The starting design is a 65-residue minibinder with four helices, set against a PBS lyase from Methanobacteriaceae.

Target sequence, possibly a single domain of the protein: MSDDNNNQLLKELTDDDPQKRIEAAEKLGEAKSPDAIGPLIEALNDDNPKVRYASAKALGVIGDPAIEPLVTILKSEEGNIRRYATLALKDIKSDTVVDHLVEALNDEDWSVRKFASKALGEIGNPAAVDPLIETLTDEDWGVRVAAVKALGDIGDERGIDPIKKARRAATGDKEFKKAANKALKKIPKK

Starting binder: DEEDDDDELFDLLLIFVTDDRHREALREAFEARASRGDRRGIRDILRKYAAENDISFIYDLALPQ

Computed backbone of the complex, before any changes:
């Protein structure tokens, strides 16, 4: 992408027209423009939810250069922006962010804990297994479901007995038991 | 899976609905129906919340067929 095109897209990221902002975010991500990382992080606070989503997806497409700024956002006071950072890190799928996502499993915001569990499952690094096992007893139902699914996605046999224990504890909860059964089928037995 | 589609739509709603009170209401409505296996009820509340927040485009994101 030429420098003139990149500069025009950076200007369009703050255009009055939200459709132009959305398209600029998408094109800057596709171009893997390192200069766009800062502006895209600012666009995570856009008034328009499609612009916020497109900006998070663009940071994910840019990849590794966006990791350190996104990790900084995981420490933000703003729960909404922490969720967007988790989404982008999930799309990057780098092993280098696993420890940071494990820390996010203890976030005060249940939705951040849920998205961190999902991201760790998609990354698939076994370093997340023990923290995810602890997450099986989270106070939030959605977080527990995300954790059991993530353990199934990682496929590490350490998850087998803790998932069976969580399944027994889920008295009368058909959907959690179904998620636990699916996870157990994904984990090789040996 | 249809259940995985419902869960993906729910996660997209959580991304697009940033008001804490609306997110908590959505969480409660989803979990109440999910815990009893009421998947039709889930699809109904997801559609209602998407329409009320003017974000029905998430269906194109989650279900691109």
């Amino acid at each position: 992408m030429s420098d003139d095109n990149n500069n025009q897209l950076l200007k369009e990221l703050t255009d009055d027209d939200p459709q132009k902002r959305i398209e600029a975010a998408e094109k800057l991500g596709e171009a893997k423009s390192p200069d766009a990382i800062g502006p895209l992080i600012e666009a995570l606070n856009d008034d328009n939810p499609k612009v916020r989503y497109a900006s998070a997806k663009a940071l994910g497409v840019i990849g590794d250069p966006a990791i350190e700024p996104l990790v900084t956002i995981l420490k933000s006071e703003e729960g909404n922006i922490r969720r967007y950072a988790t989404l982008a890190l999930k799309d990057i799928k780098s092993d280098t962010v696993v420890d940071h996502l494990v820390e996010a499993l203890n976030d005060e915001d249940w939705s951040v804990r849920k998205f961190a569990s999902k991201a760790l499952g998609e990354i698939g690094n076994p370093a997340a297994v023990d923290p995810l096992i602890e997450t099986l007893t989270d106070e939030d139902w959605g977080v527990r479901v995300a954790a059991v699914k993530a353990l199934g996605d990682i496929g590490d046999e350490r998850g087998i007995d803790p998932i069976k224990k969580a399944r027994r504890a889920a008295t009368g909860d058909k959907e959690f038991k179904k998620a636990a059964n699916k996870a157990l089928k994904k984990i090789p037995k040996k | 899976d249809e259940e995985d589609d419902d869960d993906e739509l729910f996660d997209l709603l959580l991304i697009f609905v940033t008001d804490d009170r609306h997110r908590e209401a959505l969480r409660e409505a989803f979990e109440a129906r999910a815990s009893r296996g009421d998947r039709r009820g889930i699809r109904d509340i997801l559609r209602k919340y998407a329409a009320e927040n003017d974000i029905s485009f998430i269906y194109d994101l989650a279900l691109p067929q």

Helix 1 supplies much of the interface. Its acidic E3, D7, E8 and D11 pair with target lysines, while L14, I15 and F16 lie against an aromatic surface formed by target Y53, Y84, W110 and F115. Helix 2 runs past the target's W110 and W141, helix 3 reaches its E175, and helix 4 rests on its K50 and Y53.

All structures and outcomes here are computed rather than measured, with each effect judged by comparing predicted interfaces. Every variant is built on the best design so far, called the template, and compared with it. Substitutions always refer to the binder.

Q: What does E24→M + R39→V do to the starting design?

A: The modelled interaction gets weaker, so the starting design remains the template. E24 hydrogen-bonds to target W110 and R39 forms a salt bridge with target E175, whereas neither nonpolar replacement finds a lasting partner. Losing those polar links may be the cost, though their shares cannot be separated.

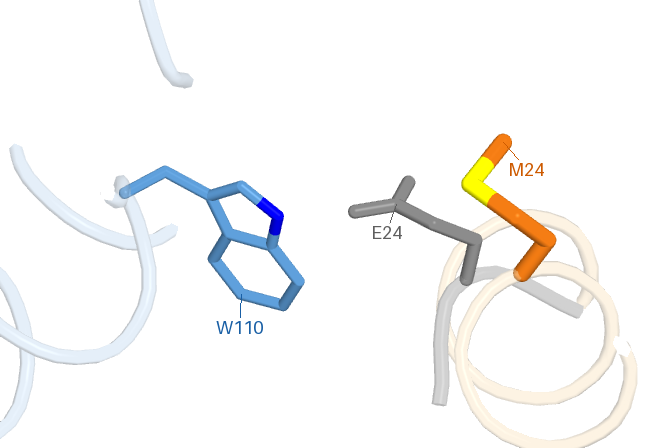
E24→M beside target W110, with the old side chain in gray, the new one in orange and target residues in blue. The close-ups each come from a single predicted structure, whose polar contacts are dashed; a bond that most other predictions lack is treated as absent in the text.

Q: How does I15→F + V17→I fare?

A: Predicted affinity increases, and this variant becomes the template. I15 lies against target Y84 and F115; the larger phenylalanine also reaches R83 and L87, and its backbone hydrogen bond moves from Y84 to R83. In the following loop, I17 just grazes target W110. The binder shifts, bringing its F10 and L14 onto target W141. Broader nonpolar contact plausibly helps, but neither substitution is tested alone.

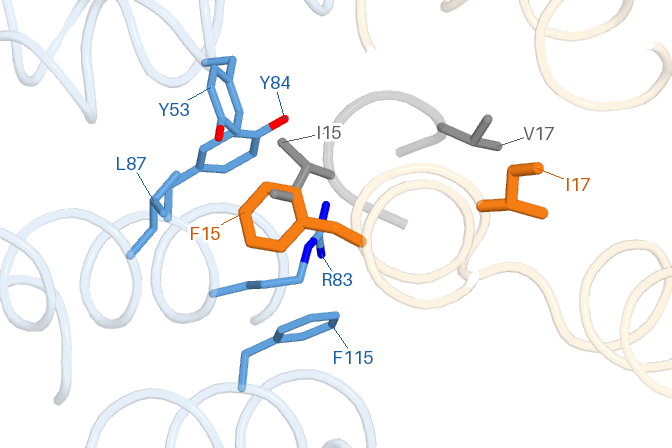
I15→F + V17→I with target Y53, R83, Y84, L87 and F115.

Q: What happens with F15→L alone?

A: Predicted affinity is about the same, and the template keeps F15. Leucine gives up target L87 but reaches Y53, retains R83, Y84 and F115, and returns the backbone hydrogen bond to Y84 as the binder shifts. This patch appears to accept either hydrophobic shape.

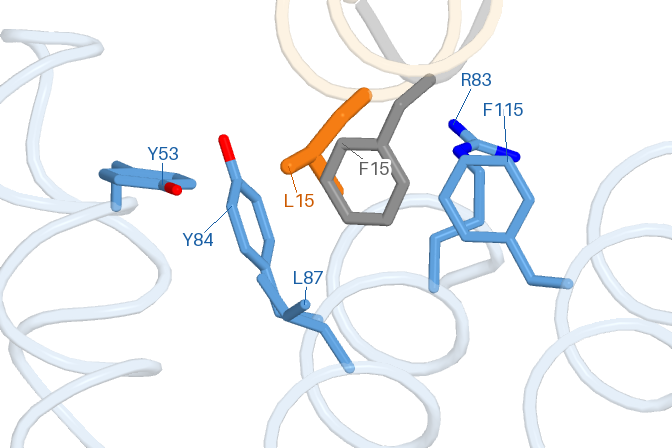
F15→L among target Y53, R83, Y84, L87 and F115.

Q: What comes of E3→D + L14→S + F16→I + R23→K?

A: The modelled interaction gets much weaker, and the variant is set aside. Serine loses the contacts of L14 with target K114 and W141, making a backbone hydrogen bond to R83 instead. I16 no longer covers target Y53, and D3 lacks the salt bridge to target K182. In the altered pose, K23 trades target D140 for D109 but sits near the positive R83. A thinner hydrophobic face on helix 1 is one likely contributor.

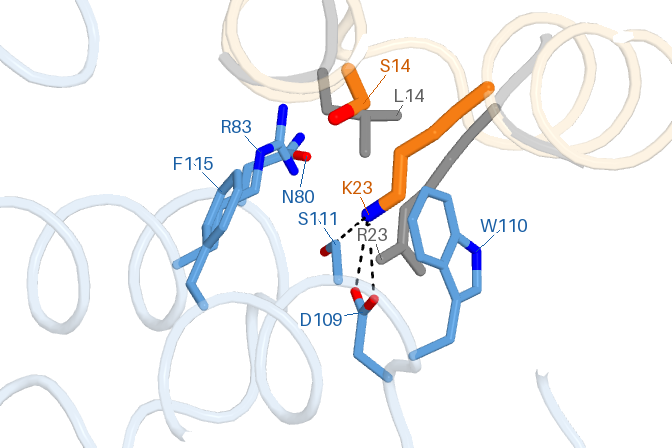
R23→K and L14→S near target R83, D109, W110 and S111, with the old binder laid onto the new pose.

Q: And F15→Q + A34→N?

A: Predicted affinity decreases sharply, leaving the template as it is. Q15 hydrogen-bonds to target R83 and still touches F115, but loses the ring's contacts with Y84 and L87. On helix 2, N34 meets target E175 more fully than alanine does. A polar amide probably suits the aromatic patch poorly, although N34 may share the blame.

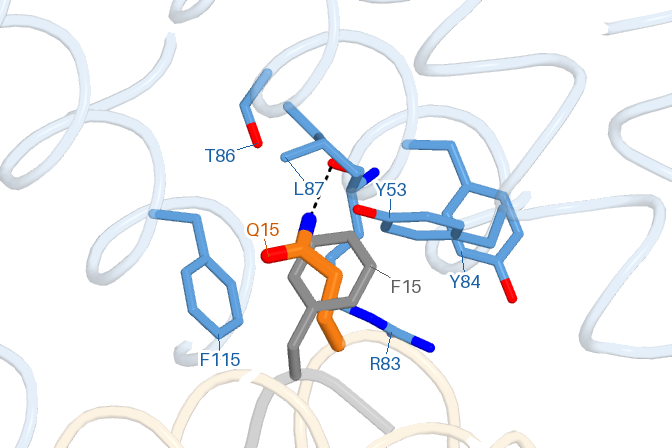
F15→Q facing target Y53, R83, Y84, L87 and F115.

Q: What is the effect of E3→S + R27→G?

A: The pair weakens the modelled interaction and is not kept. Serine only brushes target K178 and K182, both of which form salt bridges with E3. Glycine removes the helix 2 side chain that lies on target W141 and pairs with D173. Either loss of charge pairing could matter.

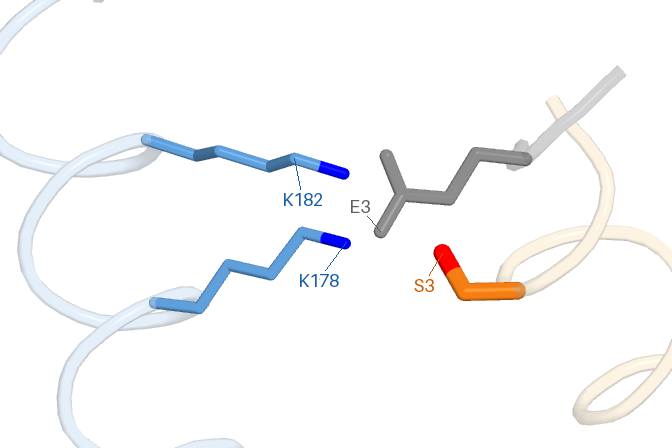
E3→S next to target K178 and K182.

Q: Where does D4→E leave the design?

A: Predicted affinity is essentially unchanged, and D4 stays. The aspartate, early in helix 1, pairs with target K182, while the longer glutamate holds no consistent contact. That salt bridge seems to contribute little.

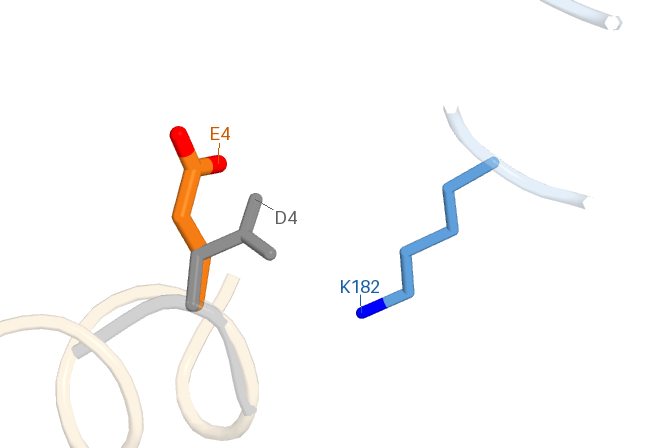
D4→E beside target K182.

Q: What about D4→R + T18→I + R23→F + I55→V?

A: Predicted affinity decreases, so none is carried forward. R4 loses the pairing with target K182, I18 comes away from target W110, and V55 no longer reaches target P49. F23 still meets target W110 but lacks arginine's contact with W141 and salt bridge to D140. With the whole binder also moving, no single cause stands out.

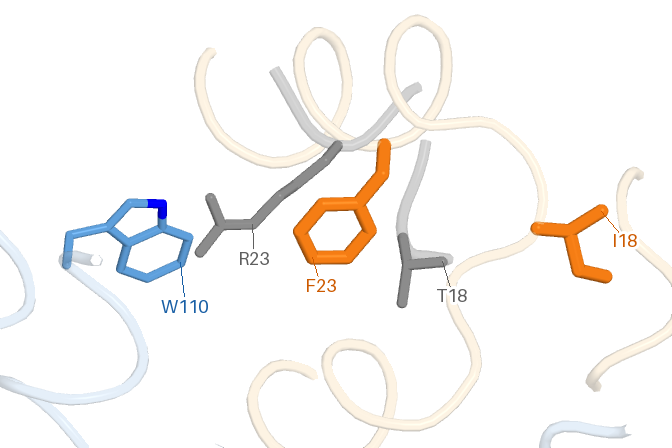
R23→F and T18→I near target W110, with the old binder superposed on the new pose.

Q: How does F15→L + R27→D compare with the template?

A: The modelled interaction is far weaker, and the template stands. Leucine makes the same contacts as when it is introduced alone at no cost, which points to position 27. Arginine there pairs with target D173; aspartate instead lies against target W110, close to the negative D140. Repulsion between the two acids is a reasonable explanation.

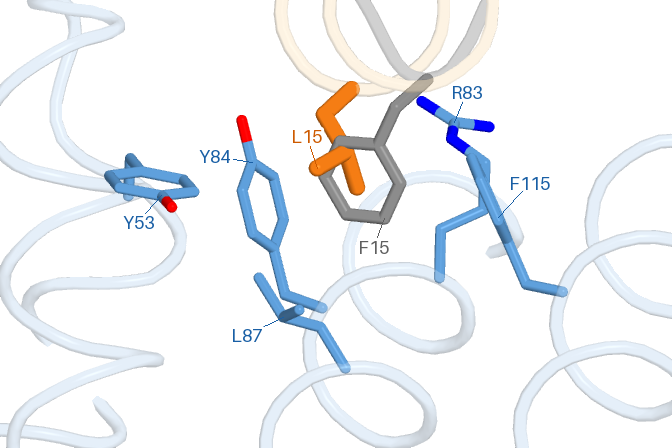
F15→L against target Y53, R83, Y84, L87 and F115.

Q: What follows from F15→L + E31→A + S35→Q + L61→I?

A: The modelled interaction gets stronger, and all four substitutions enter the template. Alanine removes an acid that sits near target D173 and itself fits against W141. Where S35 has no regular partner, Q35 reaches target W141 and D173, and its backbone hydrogen-bonds to that of target K174. L15 again exchanges target L87 for Y53, and I61 keeps the existing contact with target Y53. Since F15→L is neutral alone, a better fit of helix 2 in the shifted pose is a plausible source of the gain.

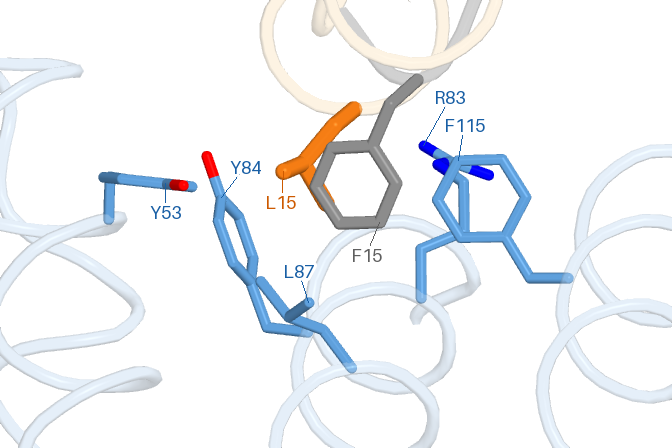
F15→L with target Y53, R83, Y84, L87 and F115 around it.

Q: What does D11→N + F16→Y + R23→Y + Q35→N do?

A: Predicted affinity decreases greatly, and the variant is dropped. In the template, D11 pairs with target K114 and K118, F16 covers target P49 and Y53, R23 hydrogen-bonds to target N80, and Q35 meets target W141 and D173. The variant cannot be placed reliably on the target, so there are no new contacts to explain the loss.

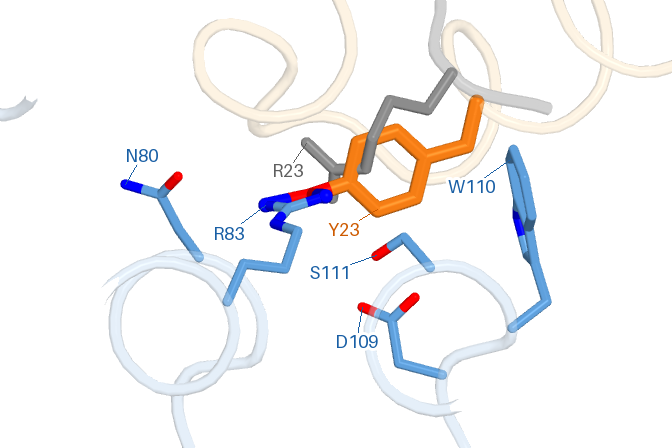
R23→Y with target N80, R83, D109, W110 and S111.

Q: How does the design respond to L12→V + R23→Q + R27→N + G37→D?

A: Its modelled interaction becomes much weaker, so the template is retained. V12 loses a glancing contact with target Y53, and N27 has a hydrogen bond to target D140 in place of a salt bridge. Yet Q23 hydrogen-bonds to target N80 and R83, and D37, in a loop, gains a salt bridge to target K178. These mixed changes do not readily explain so large a drop.

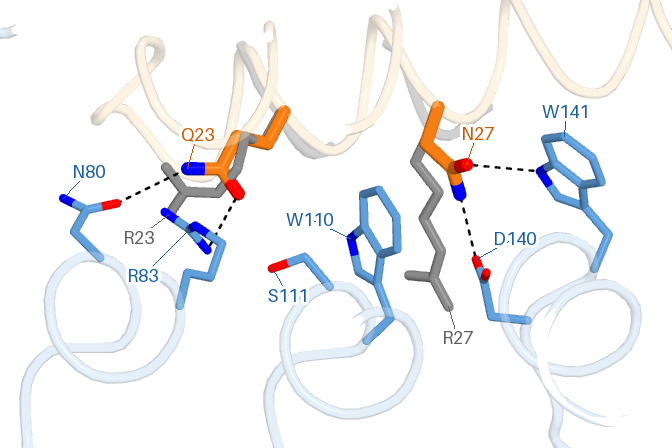
R23→Q and R27→N near target N80, R83, W110 and D140.

Q: What happens with I42→K?

A: Predicted affinity increases, and K42 joins the template. Isoleucine at this helix 3 position makes no sustained contact, whereas lysine forms a salt bridge with target E175, taking over from binder R39. Nearby, binder Q35 gains a hydrogen bond to target D173. The gain belongs to this one substitution, probably because it places a positive charge well against the acidic side chain.

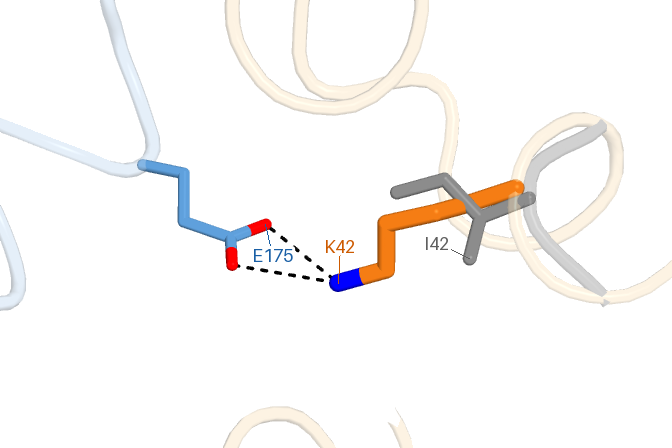
I42→K beside target E175.

Q: And R27→G by itself?

A: The modelled interaction holds about steady, and the template keeps R27. Glycine gives up the salt bridge to target D140 and most contact with W110, but also removes a positive charge from beside target R113. These effects may offset each other. The result hints that E3→S mattered in the earlier pair, though that template had a different pose.

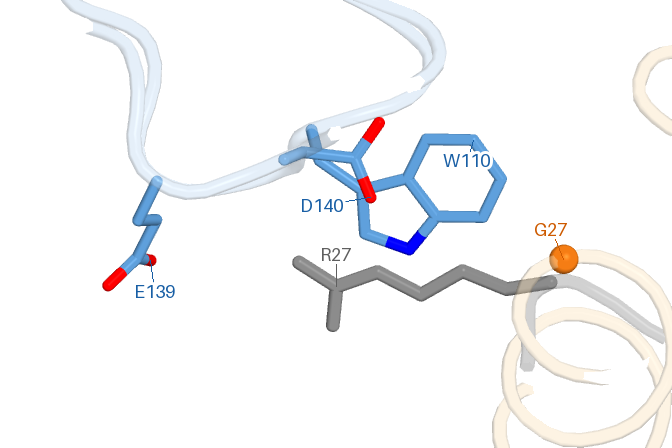
R27→G near target W110, E139 and D140.

Q: What is the result of E3→K + A34→Q + Q35→M + I61→M?

A: There is a large decrease in predicted affinity, and nothing is adopted. K3 loses the salt bridge to target K178, while M35 loses contact with target W141 and the hydrogen bonds to D173 and K174. Q34 and M61 keep the partners of the residues they replace. Suspicion therefore falls on positions 3 and 35, though neither is isolated.

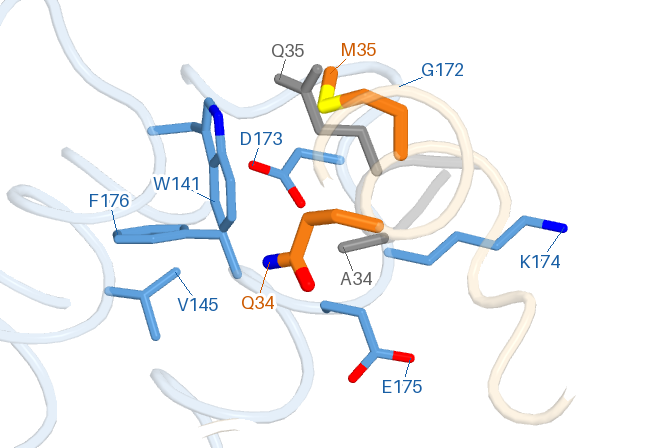
Q35→M and A34→Q with target W141, D173, K174 and E175.

Q: How does L15→V + R36→Q + K42→M + F57→P turn out?

A: The modelled interaction weakens greatly, and the template is unchanged. The shorter V15 stays on the aromatic patch but misses target R83, and Q36 loses a faint contact with target K174. M42 touches target E175 without a charge to pair with it. P57 abandons target P49 and K50, and proline may also disturb helix 4. Several of these losses could add up.

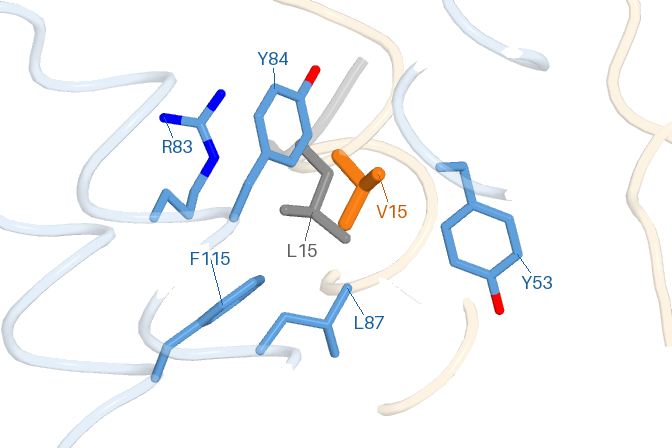
L15→V among target Y53, R83, Y84, L87 and F115.

Q: What does I55→L do?

A: Predicted affinity stays about level, so I55 remains. Leucine on helix 4 sits more snugly against target P49, which isoleucine only skims, while binder F10 loses contact with target W110. The exchange appears to bring no net benefit.

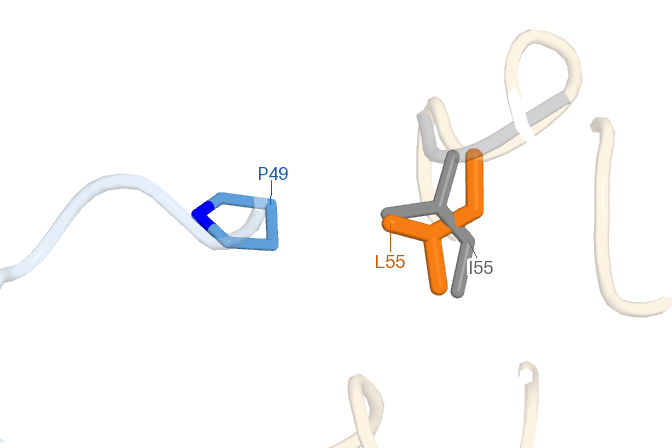
I55→L next to target P49.

Q: How does D4→E fare on the present template?

A: The modelled interaction is about as strong as before, and D4 is kept. Glutamate loses the aspartate's salt bridges to target K149 and K182, but binder E3 picks up K182. Neighbouring acids may be able to cover for one another here.

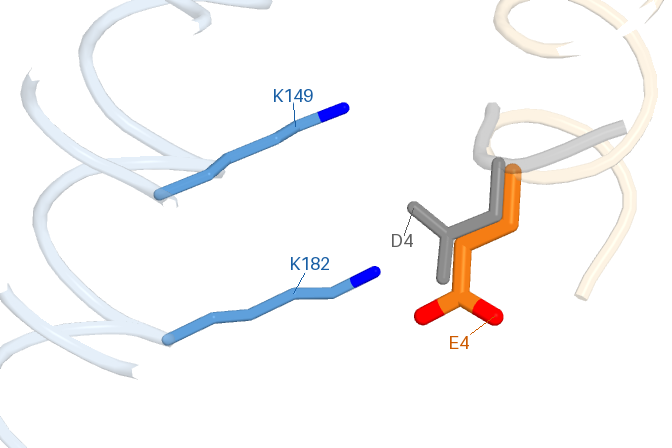
D4→E with target K149 and K182.

The best design overall is the template reached with I42→K. Relative to the start it carries I15→L + V17→I + E31→A + S35→Q + I42→K + L61→I. Its predicted affinity is much higher, and its interface is modelled with confidence.

Final binder: DEEDDDDELFDLLLLFITDDRHREALREAFAARAQRGDRRGKRDILRKYAAENDISFIYDIALPQ

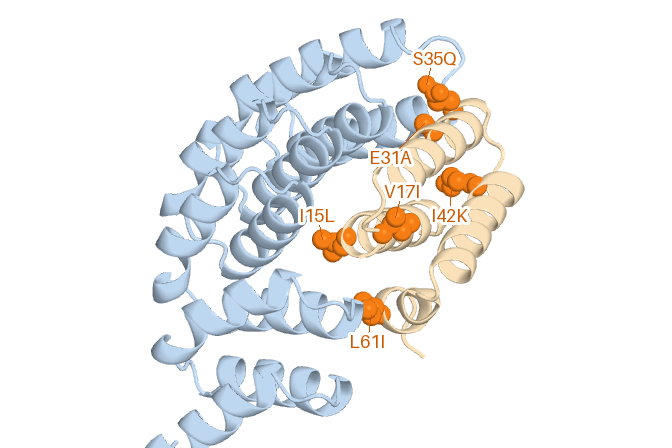
The whole final complex, with the target in pale blue, the binder in pale orange and side chains that differ from the start as orange spheres.

For this target, the predictions favor a first helix that combines hydrophobic and acidic surfaces. Binder L14, L15 and F16 cover target Y53, Y84, W110 and F115, with F57 and I61 alongside, and leucine and phenylalanine serve about equally at position 15. Acids at binder positions 3, 7, 8 and 11 meet target K178, K114 and K118, while the salt bridges from position 4 appear dispensable.

Around target W141 and the acidic D173 and E175, the favored design has F30, small alanines at 31 and 34, a hydrogen-bonding glutamine at 35 and a lysine at 42. Only that lysine is shown to raise predicted affinity by itself.

The predictions argue against an acid at binder position 27, near target D140, even though the arginine there can be removed from the best design with little effect. More tentatively, because these changes come in groups, they disfavor polar residues at 14 or 15, replacing the glutamate at 3 or the glutamine at 35, and proline at 57.